User: The target is a bacterial peroxiredoxin: MKKTLGIYVTSDRHLEQLMLLCKAARKKDVAVKVFFTHEGTRLCTDLQLKELAGMVDVALCKVGFESLKLDESESVLDSKAYSSQSWHAEMIYDCDRYLTF

The starting nanobody, numbered sequentially along its chain: DVQLVESGGGLVQPGGSLRLSCAASGRSISNNLMGWFRQAPGKEREFVVAITISGEILDAVSLEGRFTISRDNAKNTVYLQINSLRPEDTAVYYCASQYLLYGGGPSDPDNYDYWGQGTLVTVSS

Co-folded model of the target and the binder:
């Protein structure tokens, strides 16, 4: 049975650590779900985030994105990744472990 | 945007090998996850293999490692090496790219932004 790790990203200052954790979890066959919210939503414009493609399940808080007036044309996330509180609740329900950055 | 053109398909004998190419134009694929899918008549499109931006290979376990993906970013091209071909491998093979980051895995065709027209591989029975 595959374990699932949830990561709640609230800060834009830890991208390197986030990337390393996701890659390490992938090596151990741990499914990873990442939710970007608060200042963490700023990471959606960082091209380095695309290195997670195929490795993790991602979503971004739409309210936080709009509140920070971020430019969707500069985002590396597909529009379907912009989500509501219901995605966050599903992440908590589905995950075996939960971390916050 | 990116255009993807597959080539290298054709008629092959069982046990043979083929190398398919996917030439990309319009945008560099160096920052994209690239994947191969196939579709036999009357069946849903099936995930074959993908290669991540960092070069990690994600393959379908059911295909027993007979399919190997590689990329050449300098030529903006992705390859699919198909070995030990069987009649059930007969299908149209599609190259696809994911340039936006999606909330799902590489096996979901809805996570790919651009698709080629496909190249037919026929394995004689």
């Amino acid at each position: 049975m595959k374990k699932t790790l949830g990561i709640y990203v609230t800060s834009d200052r830890h991208l390197e650590q986030l990337m390393l954790l996701c890659k390490a979890a992938r090596k151990k066959d741990v499914a990873v779900k990442v939710f970007f919210t608060h200042e963490g939503t700023r990471l959606c414009t960082d091209l380095q985030l695309k290195e997670l493609a195929g490795m993790v399940d991602v979503a971004l808080c739409k309210v936080g994105f709009e509140s920070l007036k971020l430019d969707e044309s500069e985002s590396v996330l597909d529009s379907k990744a912009y989500s509501s509180q219901s995605w966050h609740a599903e992440m908590i329900y589905d995950c075996d472990r939960y971390l916050t950055f | 945007d990116v255009q993807l053109v597959e080539s290298g398909g054709g008629l092959v004998q069982p046990g043979g090998s083929l190398r398919l190419s996917c030439a990309a134009s319009g945008r560099s694929i160096s920052n994209n996850l690239m994947g191969w899918f196939r579709q036999a008549p009357g069946k849903e499109r099936e995930f074959v293999v993908a290669i991540t931006i960092s070069g990690e290979i994600l393959d379908a376990v059911s295909l027993e490692g007979r399919f190997t993906i590689s990329r050449d970013n300098a030529k903006n091209t992705v390859y699919l090496q198909i070995n030990s071909l069987r009649p059930e491998d007969t299908a149209v093979y599609y190259c696809a790219s994911q340039y936006l980051l999606y909330g799902g895995g590489p096996s979901d065709p809805d996570n790919y932004d651009y698709w080629g027209q496909g190249t037919l591989v026929t394995v004689s029975s």

All structures and binding effects here are predicted from modelled interfaces, not measured.

The first step combines I53->V in the nanobody's CDR2 with L100->E and P106->G in CDR3. What happens?

Expert: The variant is inferior to the starting design by the score, so it is dropped. Originally I53 rests against target K50, L100 against target V76 and D78, and P106 against target G54. The variant has no reliable placement. Glutamate beside the acidic D78 could repel it, and glycine could loosen the loop, but the effects cannot be separated.

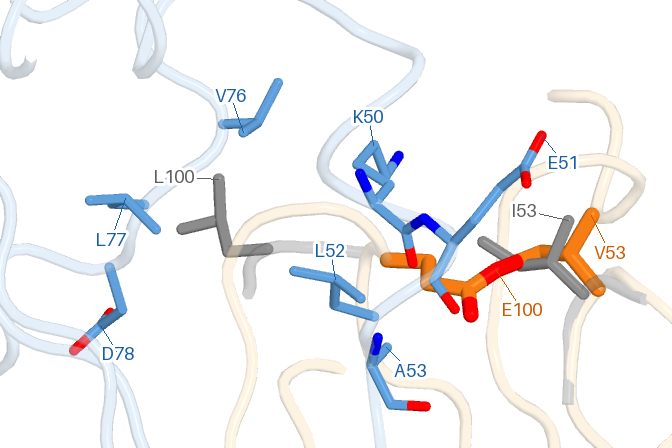
L100->E and I53->V laid onto the earlier pose near target K50, V76 and D78, with old side chains gray, new ones orange and target residues blue. Throughout, dashed lines are the polar contacts of just the one model drawn; some don't hold up in repeat predictions, and the text doesn't count them.

User: What about N32->W in CDR1 with I53->H?

Expert: The pair underperforms the starting design in silico. N32 grazes target K50 and I53 packs against it, but with both replaced the binding mode is uncertain. Aromatic rings may fit poorly around that lysine. Neither is kept.

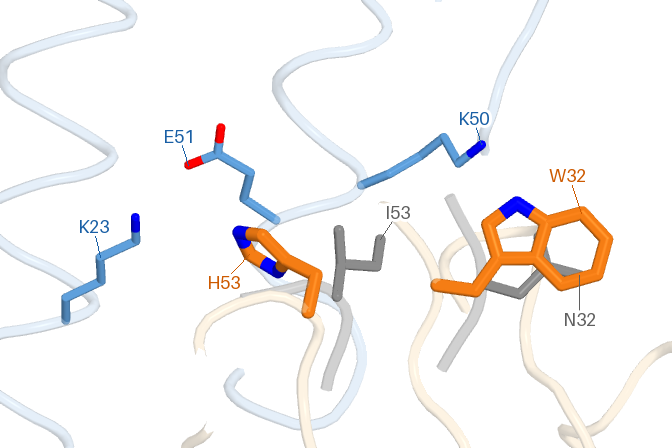
I53->H and N32->W near target K50 and E51.

User: And G103->R, in CDR3?

Expert: Predicted affinity rises, making this the best design so far. Glycine only brushes target D57 and V58, whereas arginine packs against D57 and forms salt bridges with it and target E90. That charge pairing probably outweighs the nearby positive target K33. Binder Y102 also gains backbone hydrogen bonding with target V58, although binder D110 loses its bond to target K80.

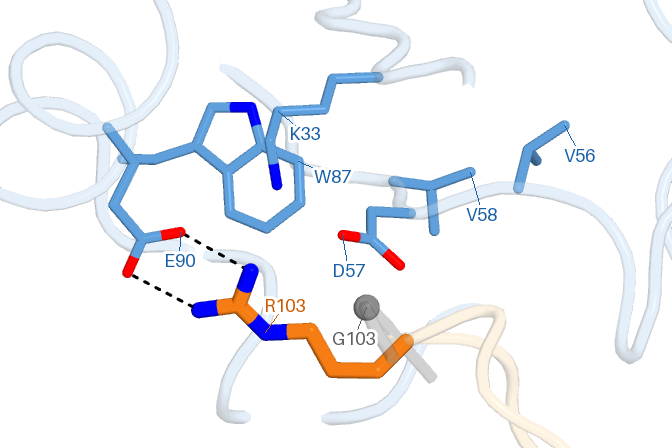
G103->R near target K33, D57, V58 and E90.

User: With R103 in place, how do N32->D and the CDR2 replacement L58->H fare?

Expert: The calculation shows essentially no change, and they are not adopted. Aspartate skims target K50 just as asparagine does. Histidine gives up leucine's packing on target R26 and G54, which suggests that this packing contributes little.

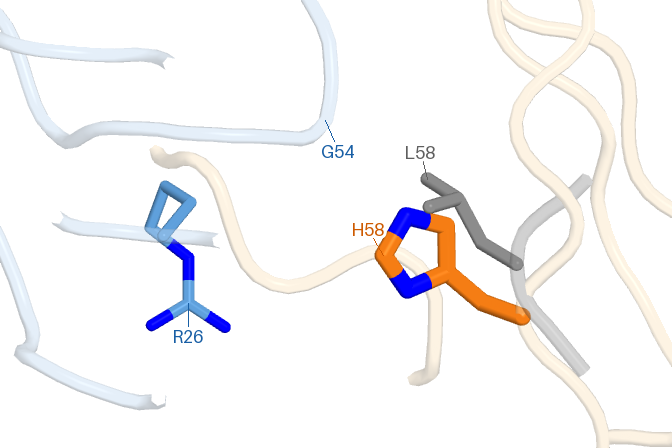
L58->H near target R26 and G54.

User: What does L33->Y in CDR1 do together with I53->Q?

Expert: The combination is predicted to weaken binding and is set aside. Tyrosine extends leucine's contact from target A53 to G54. Glutamine retains isoleucine's packing on target K50 and E51 and adds a hydrogen bond to the K50 backbone. Binder L58 loses its packing, but that was tolerated in the previous step, so the contacts leave the decline unexplained.

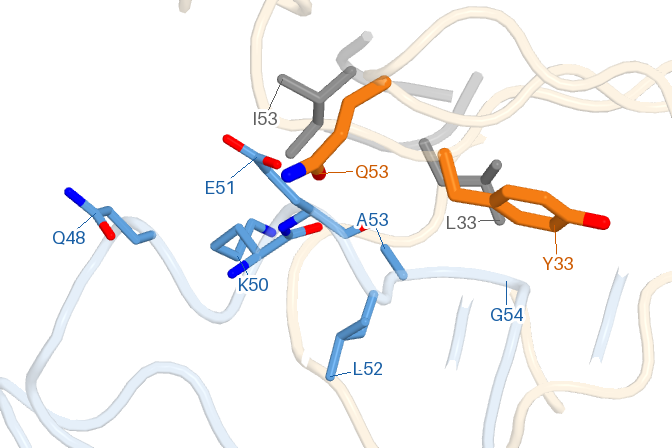
I53->Q and L33->Y near target K50, E51, A53 and G54.

User: How about L58->M alone?

Expert: It is level with the best design so far by the score. Methionine, another flexible hydrophobic residue, lies against target R26 and G54 as leucine does. L58 stays.

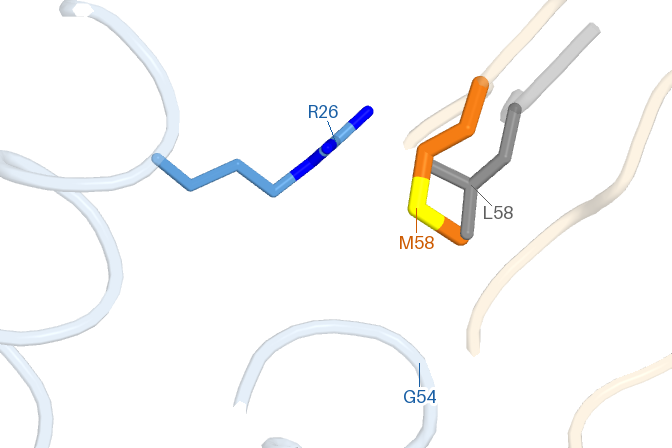
L58->M near target R26 and G54.

User: What comes of I53->V with Y99->Q in CDR3?

Expert: The calculation strongly favors the pair, and both carry forward. Valine preserves the packing on target K50 and E51. Position 99 still bonds to K50 through its backbone, which needs no particular side chain, and binder N32 gains a hydrogen bond to that lysine. Smaller side chains may let the loops settle around it, though neither replacement can take the credit alone.

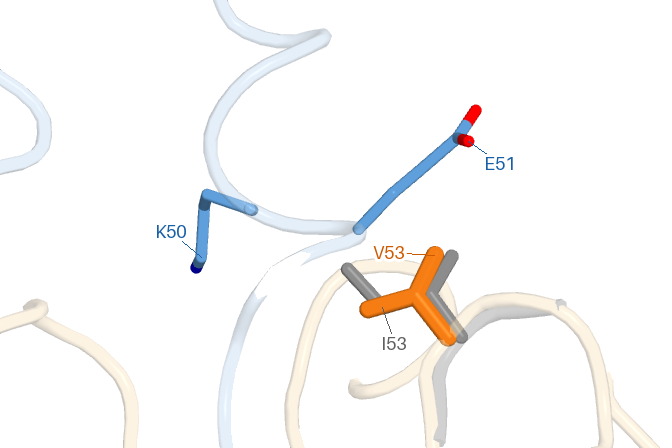
I53->V near target K50 and E51.

User: And S54->D in CDR2 with D113->N in CDR3?

Expert: Predicted affinity falls sharply, so both are discarded. Serine has no lasting target contact, and aspartate merely grazes target K23 and M55. N113 turns a like-charge encounter with target D78 into a hydrogen bond, which looks helpful, so the contacts do not account for the loss. One possibility is that the new D54 sits badly near the binder's own acidic E56.

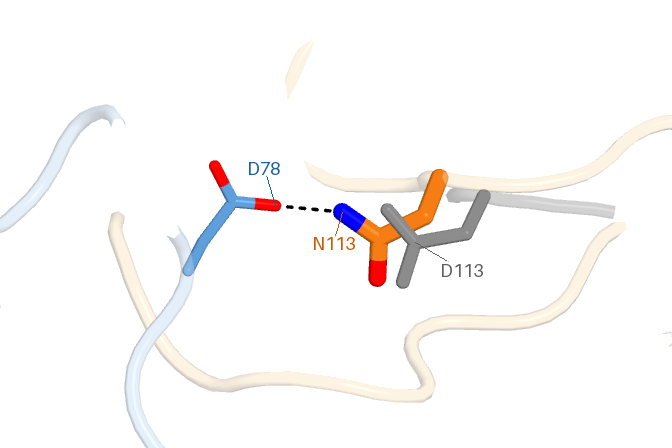
D113->N near target D78.

User: What if S54->D comes with N31->R in CDR1 and E56->W in CDR2?

Expert: This set outperforms the best design so far in silico and takes its place. R31 keeps asparagine's packing on target L47 and K50, while trading a backbone hydrogen bond to K50 for a bond to the L47 backbone. W56 still packs on target R26 but cannot form glutamate's salt bridge, which D54 now supplies in place of the uninvolved serine. The target arginine thus gets both an acid and an aromatic face, a plausible benefit, although no replacement is isolated here.

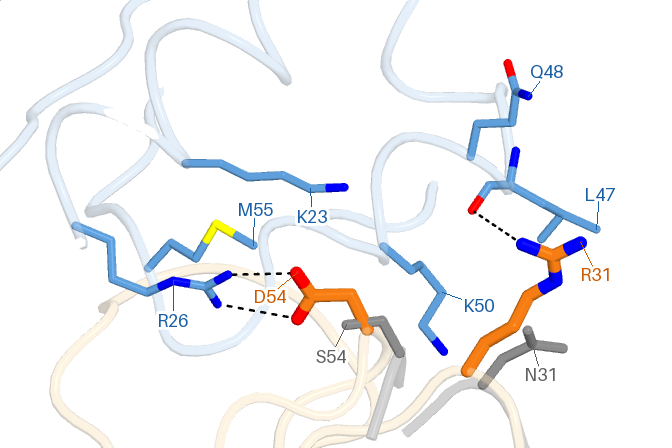
N31->R and S54->D near target R26, L47 and K50.

User: On that design, what do N32->D and the CDR3 replacement Q98->L do?

Expert: They are predicted to weaken binding greatly and are not retained. D32 converts the hydrogen bond with target K50 into a salt bridge. Q98 lightly touches target A53 and G54, while leucine grazes only A53. Elsewhere, binder R103 loses its salt bridge to target D57, binder G104 loses its backbone pairing with target V56, and binder R27 comes near the like-charged K50. A disturbed CDR3 may cost more than the new bridge provides.

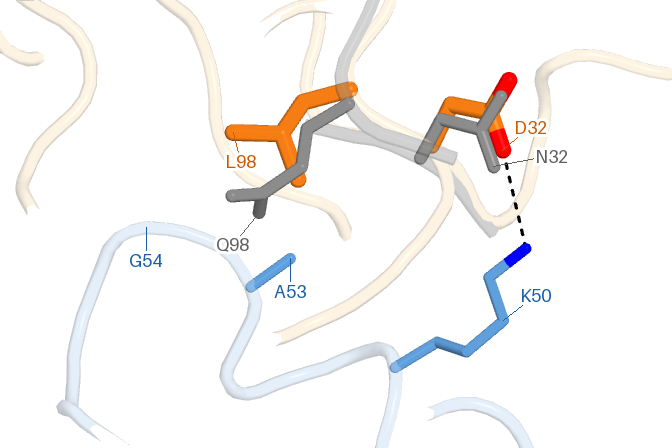
N32->D and Q98->L near target K50, A53 and G54.

User: And Q98->L by itself?

Expert: It is far inferior by the score, so Q98 stays. Leucine again only skims target A53, while binder N32 and Q99 lose their hydrogen bonds to target K50 and binder L33 slips off target G54. Despite its faint direct contact, glutamine may help position the surrounding loops.

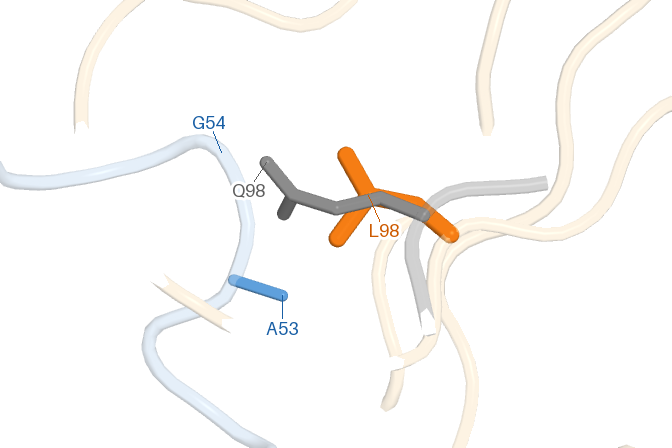
Q98->L near target A53 and G54.

User: What if Q98->L is joined by P106->T and S107->D, also in CDR3?

Expert: The calculation disfavors this variant, and it is dropped. Leucine brushes target A53 and G54 as glutamine does, threonine holds G54 more loosely than proline, and neither residue at 107 makes lasting contact. Binder Q99 again loses its backbone bond to target K50, consistent with a shifted loop.

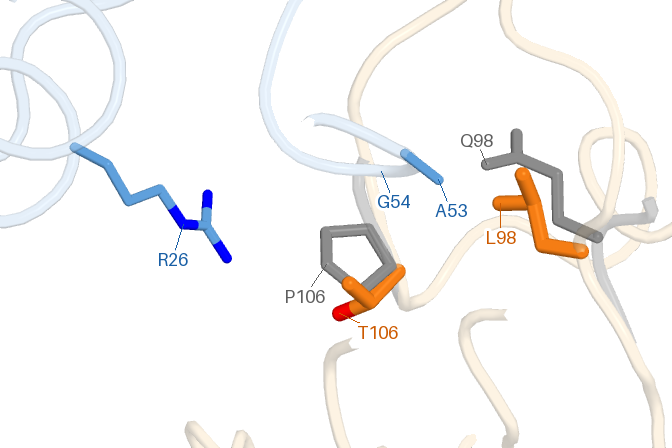
Q98->L and P106->T near target A53 and G54.

User: How does W56->L do?

Expert: Predicted affinity falls, and tryptophan is retained. Leucine hardly reaches target R26, and binder D54 loses its salt bridge to that residue. Binder T52 gains packing on target M55, apparently too little to compensate. The broad ring may hold the arginine where the aspartate can meet it.

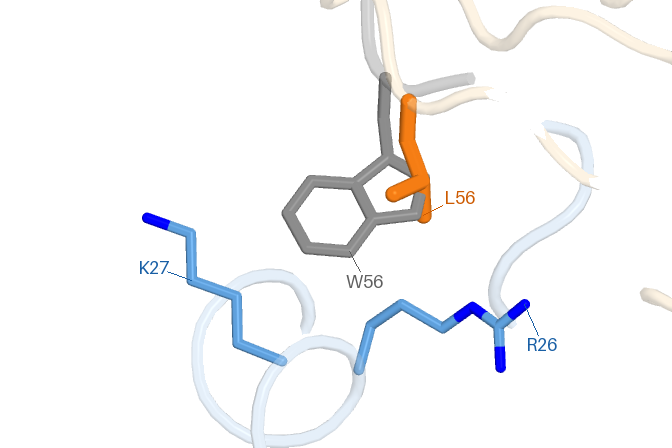
W56->L near target R26.

User: What about P106->T alone?

Expert: Predicted binding is about unchanged, so proline stays. Threonine packs on target G54 in its place, suggesting that the ring is not essential. Binder L33 loses contact with G54 at no evident cost.

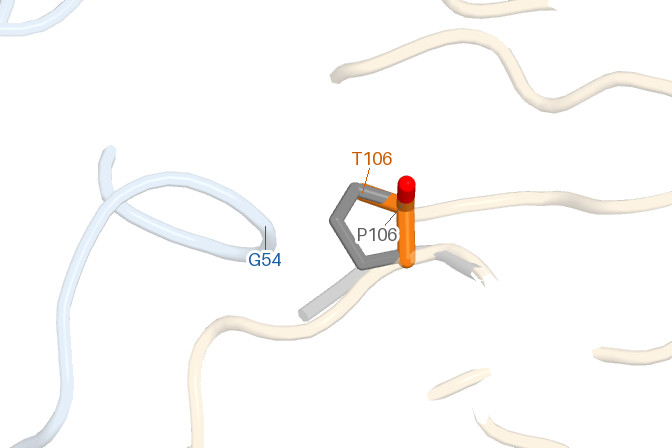
P106->T near target G54.

User: And N32->D and Q98->L together with G105->D in CDR3?

Expert: The variant ties with the best design so far in silico and is not adopted. D32 again replaces the hydrogen bond to target K50 with a salt bridge. L98 now packs properly on target A53 and G54, and D105 grazes G54 where glycine makes no steady contact. Binder T52 and W56 gain target M55, while binder D54 loses its bridge to target R26 and P106 its packing. Since the same pair without G105->D scores much lower, the aspartate appears to compensate, perhaps by reshaping the loop.

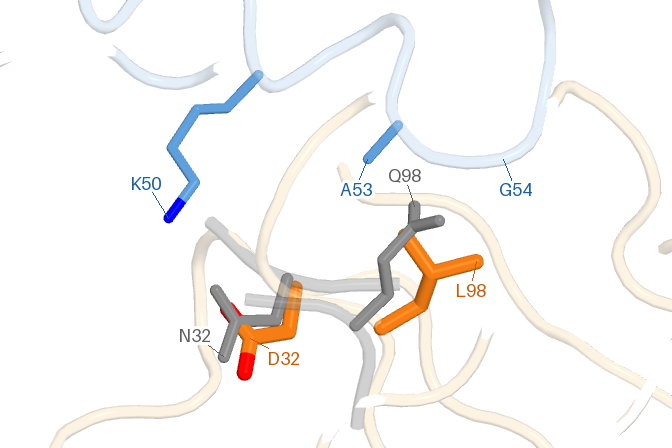
Q98->L and N32->D near target K50, A53 and G54.

User: What happens with R31->G, W56->E and R103->S?

Expert: They underperform by a wide margin in silico and are discarded. Glycine loses arginine's contacts with target L47 and K50. E56 replaces tryptophan's packing with a salt bridge to target R26, while binder D54 loses its own. Serine abandons target D57 and packs on target A81. The whole pose shifts, so the loss cannot be assigned to one replacement.

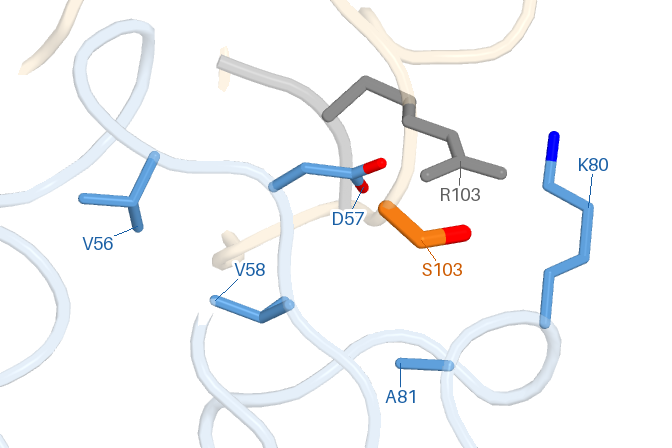
R103->S near target D57, K80 and A81.

User: Which design is best overall?

Expert: The one carrying N31->R, I53->V, S54->D, E56->W, Y99->Q and G103->R. It is predicted to bind far more strongly than the start, with a confidently modelled interface: DVQLVESGGGLVQPGGSLRLSCAASGRSISRNLMGWFRQAPGKEREFVVAITVDGWILDAVSLEGRFTISRDNAKNTVYLQINSLRPEDTAVYYCASQQLLYRGGPSDPDNYDYWGQGTLVTVSS

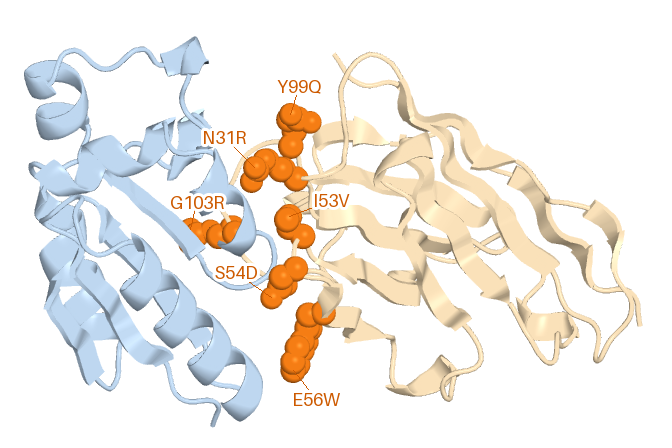
The final complex, with the target pale blue, the binder pale orange and side chains that differ from the start as orange spheres.

User: What does this target want from a binder?

Expert: The predictions favor a CDR3 that combines hydrophobic packing with backbone pairing. Binder L100 and L101 cover the patch around target L49, V76 and L77, while L101, Y102 and G104 bond to the target backbone at V76, D78, V58 and V56. Arginine at 103, facing target D57, is the clearest single gain.

Around target K50, the favored arrangement has long R31 reaching target L47, hydrogen bonds from N32 and the Q99 backbone, and compact V53 beside target E51. Target R26 is well served by an acid at binder position 54 and a broad aromatic at 56. Binder positions 58 and 106 tolerate some variation.

The calculations argue against leucine at 56, and against leucine at 98 without a compensating change. Acids at both 54 and 56, aromatics at 32 and 53, and glutamate at 100 occur only in disfavored combinations, so those warnings are less certain. An added hydrogen bond or salt bridge does not by itself ensure higher predicted affinity.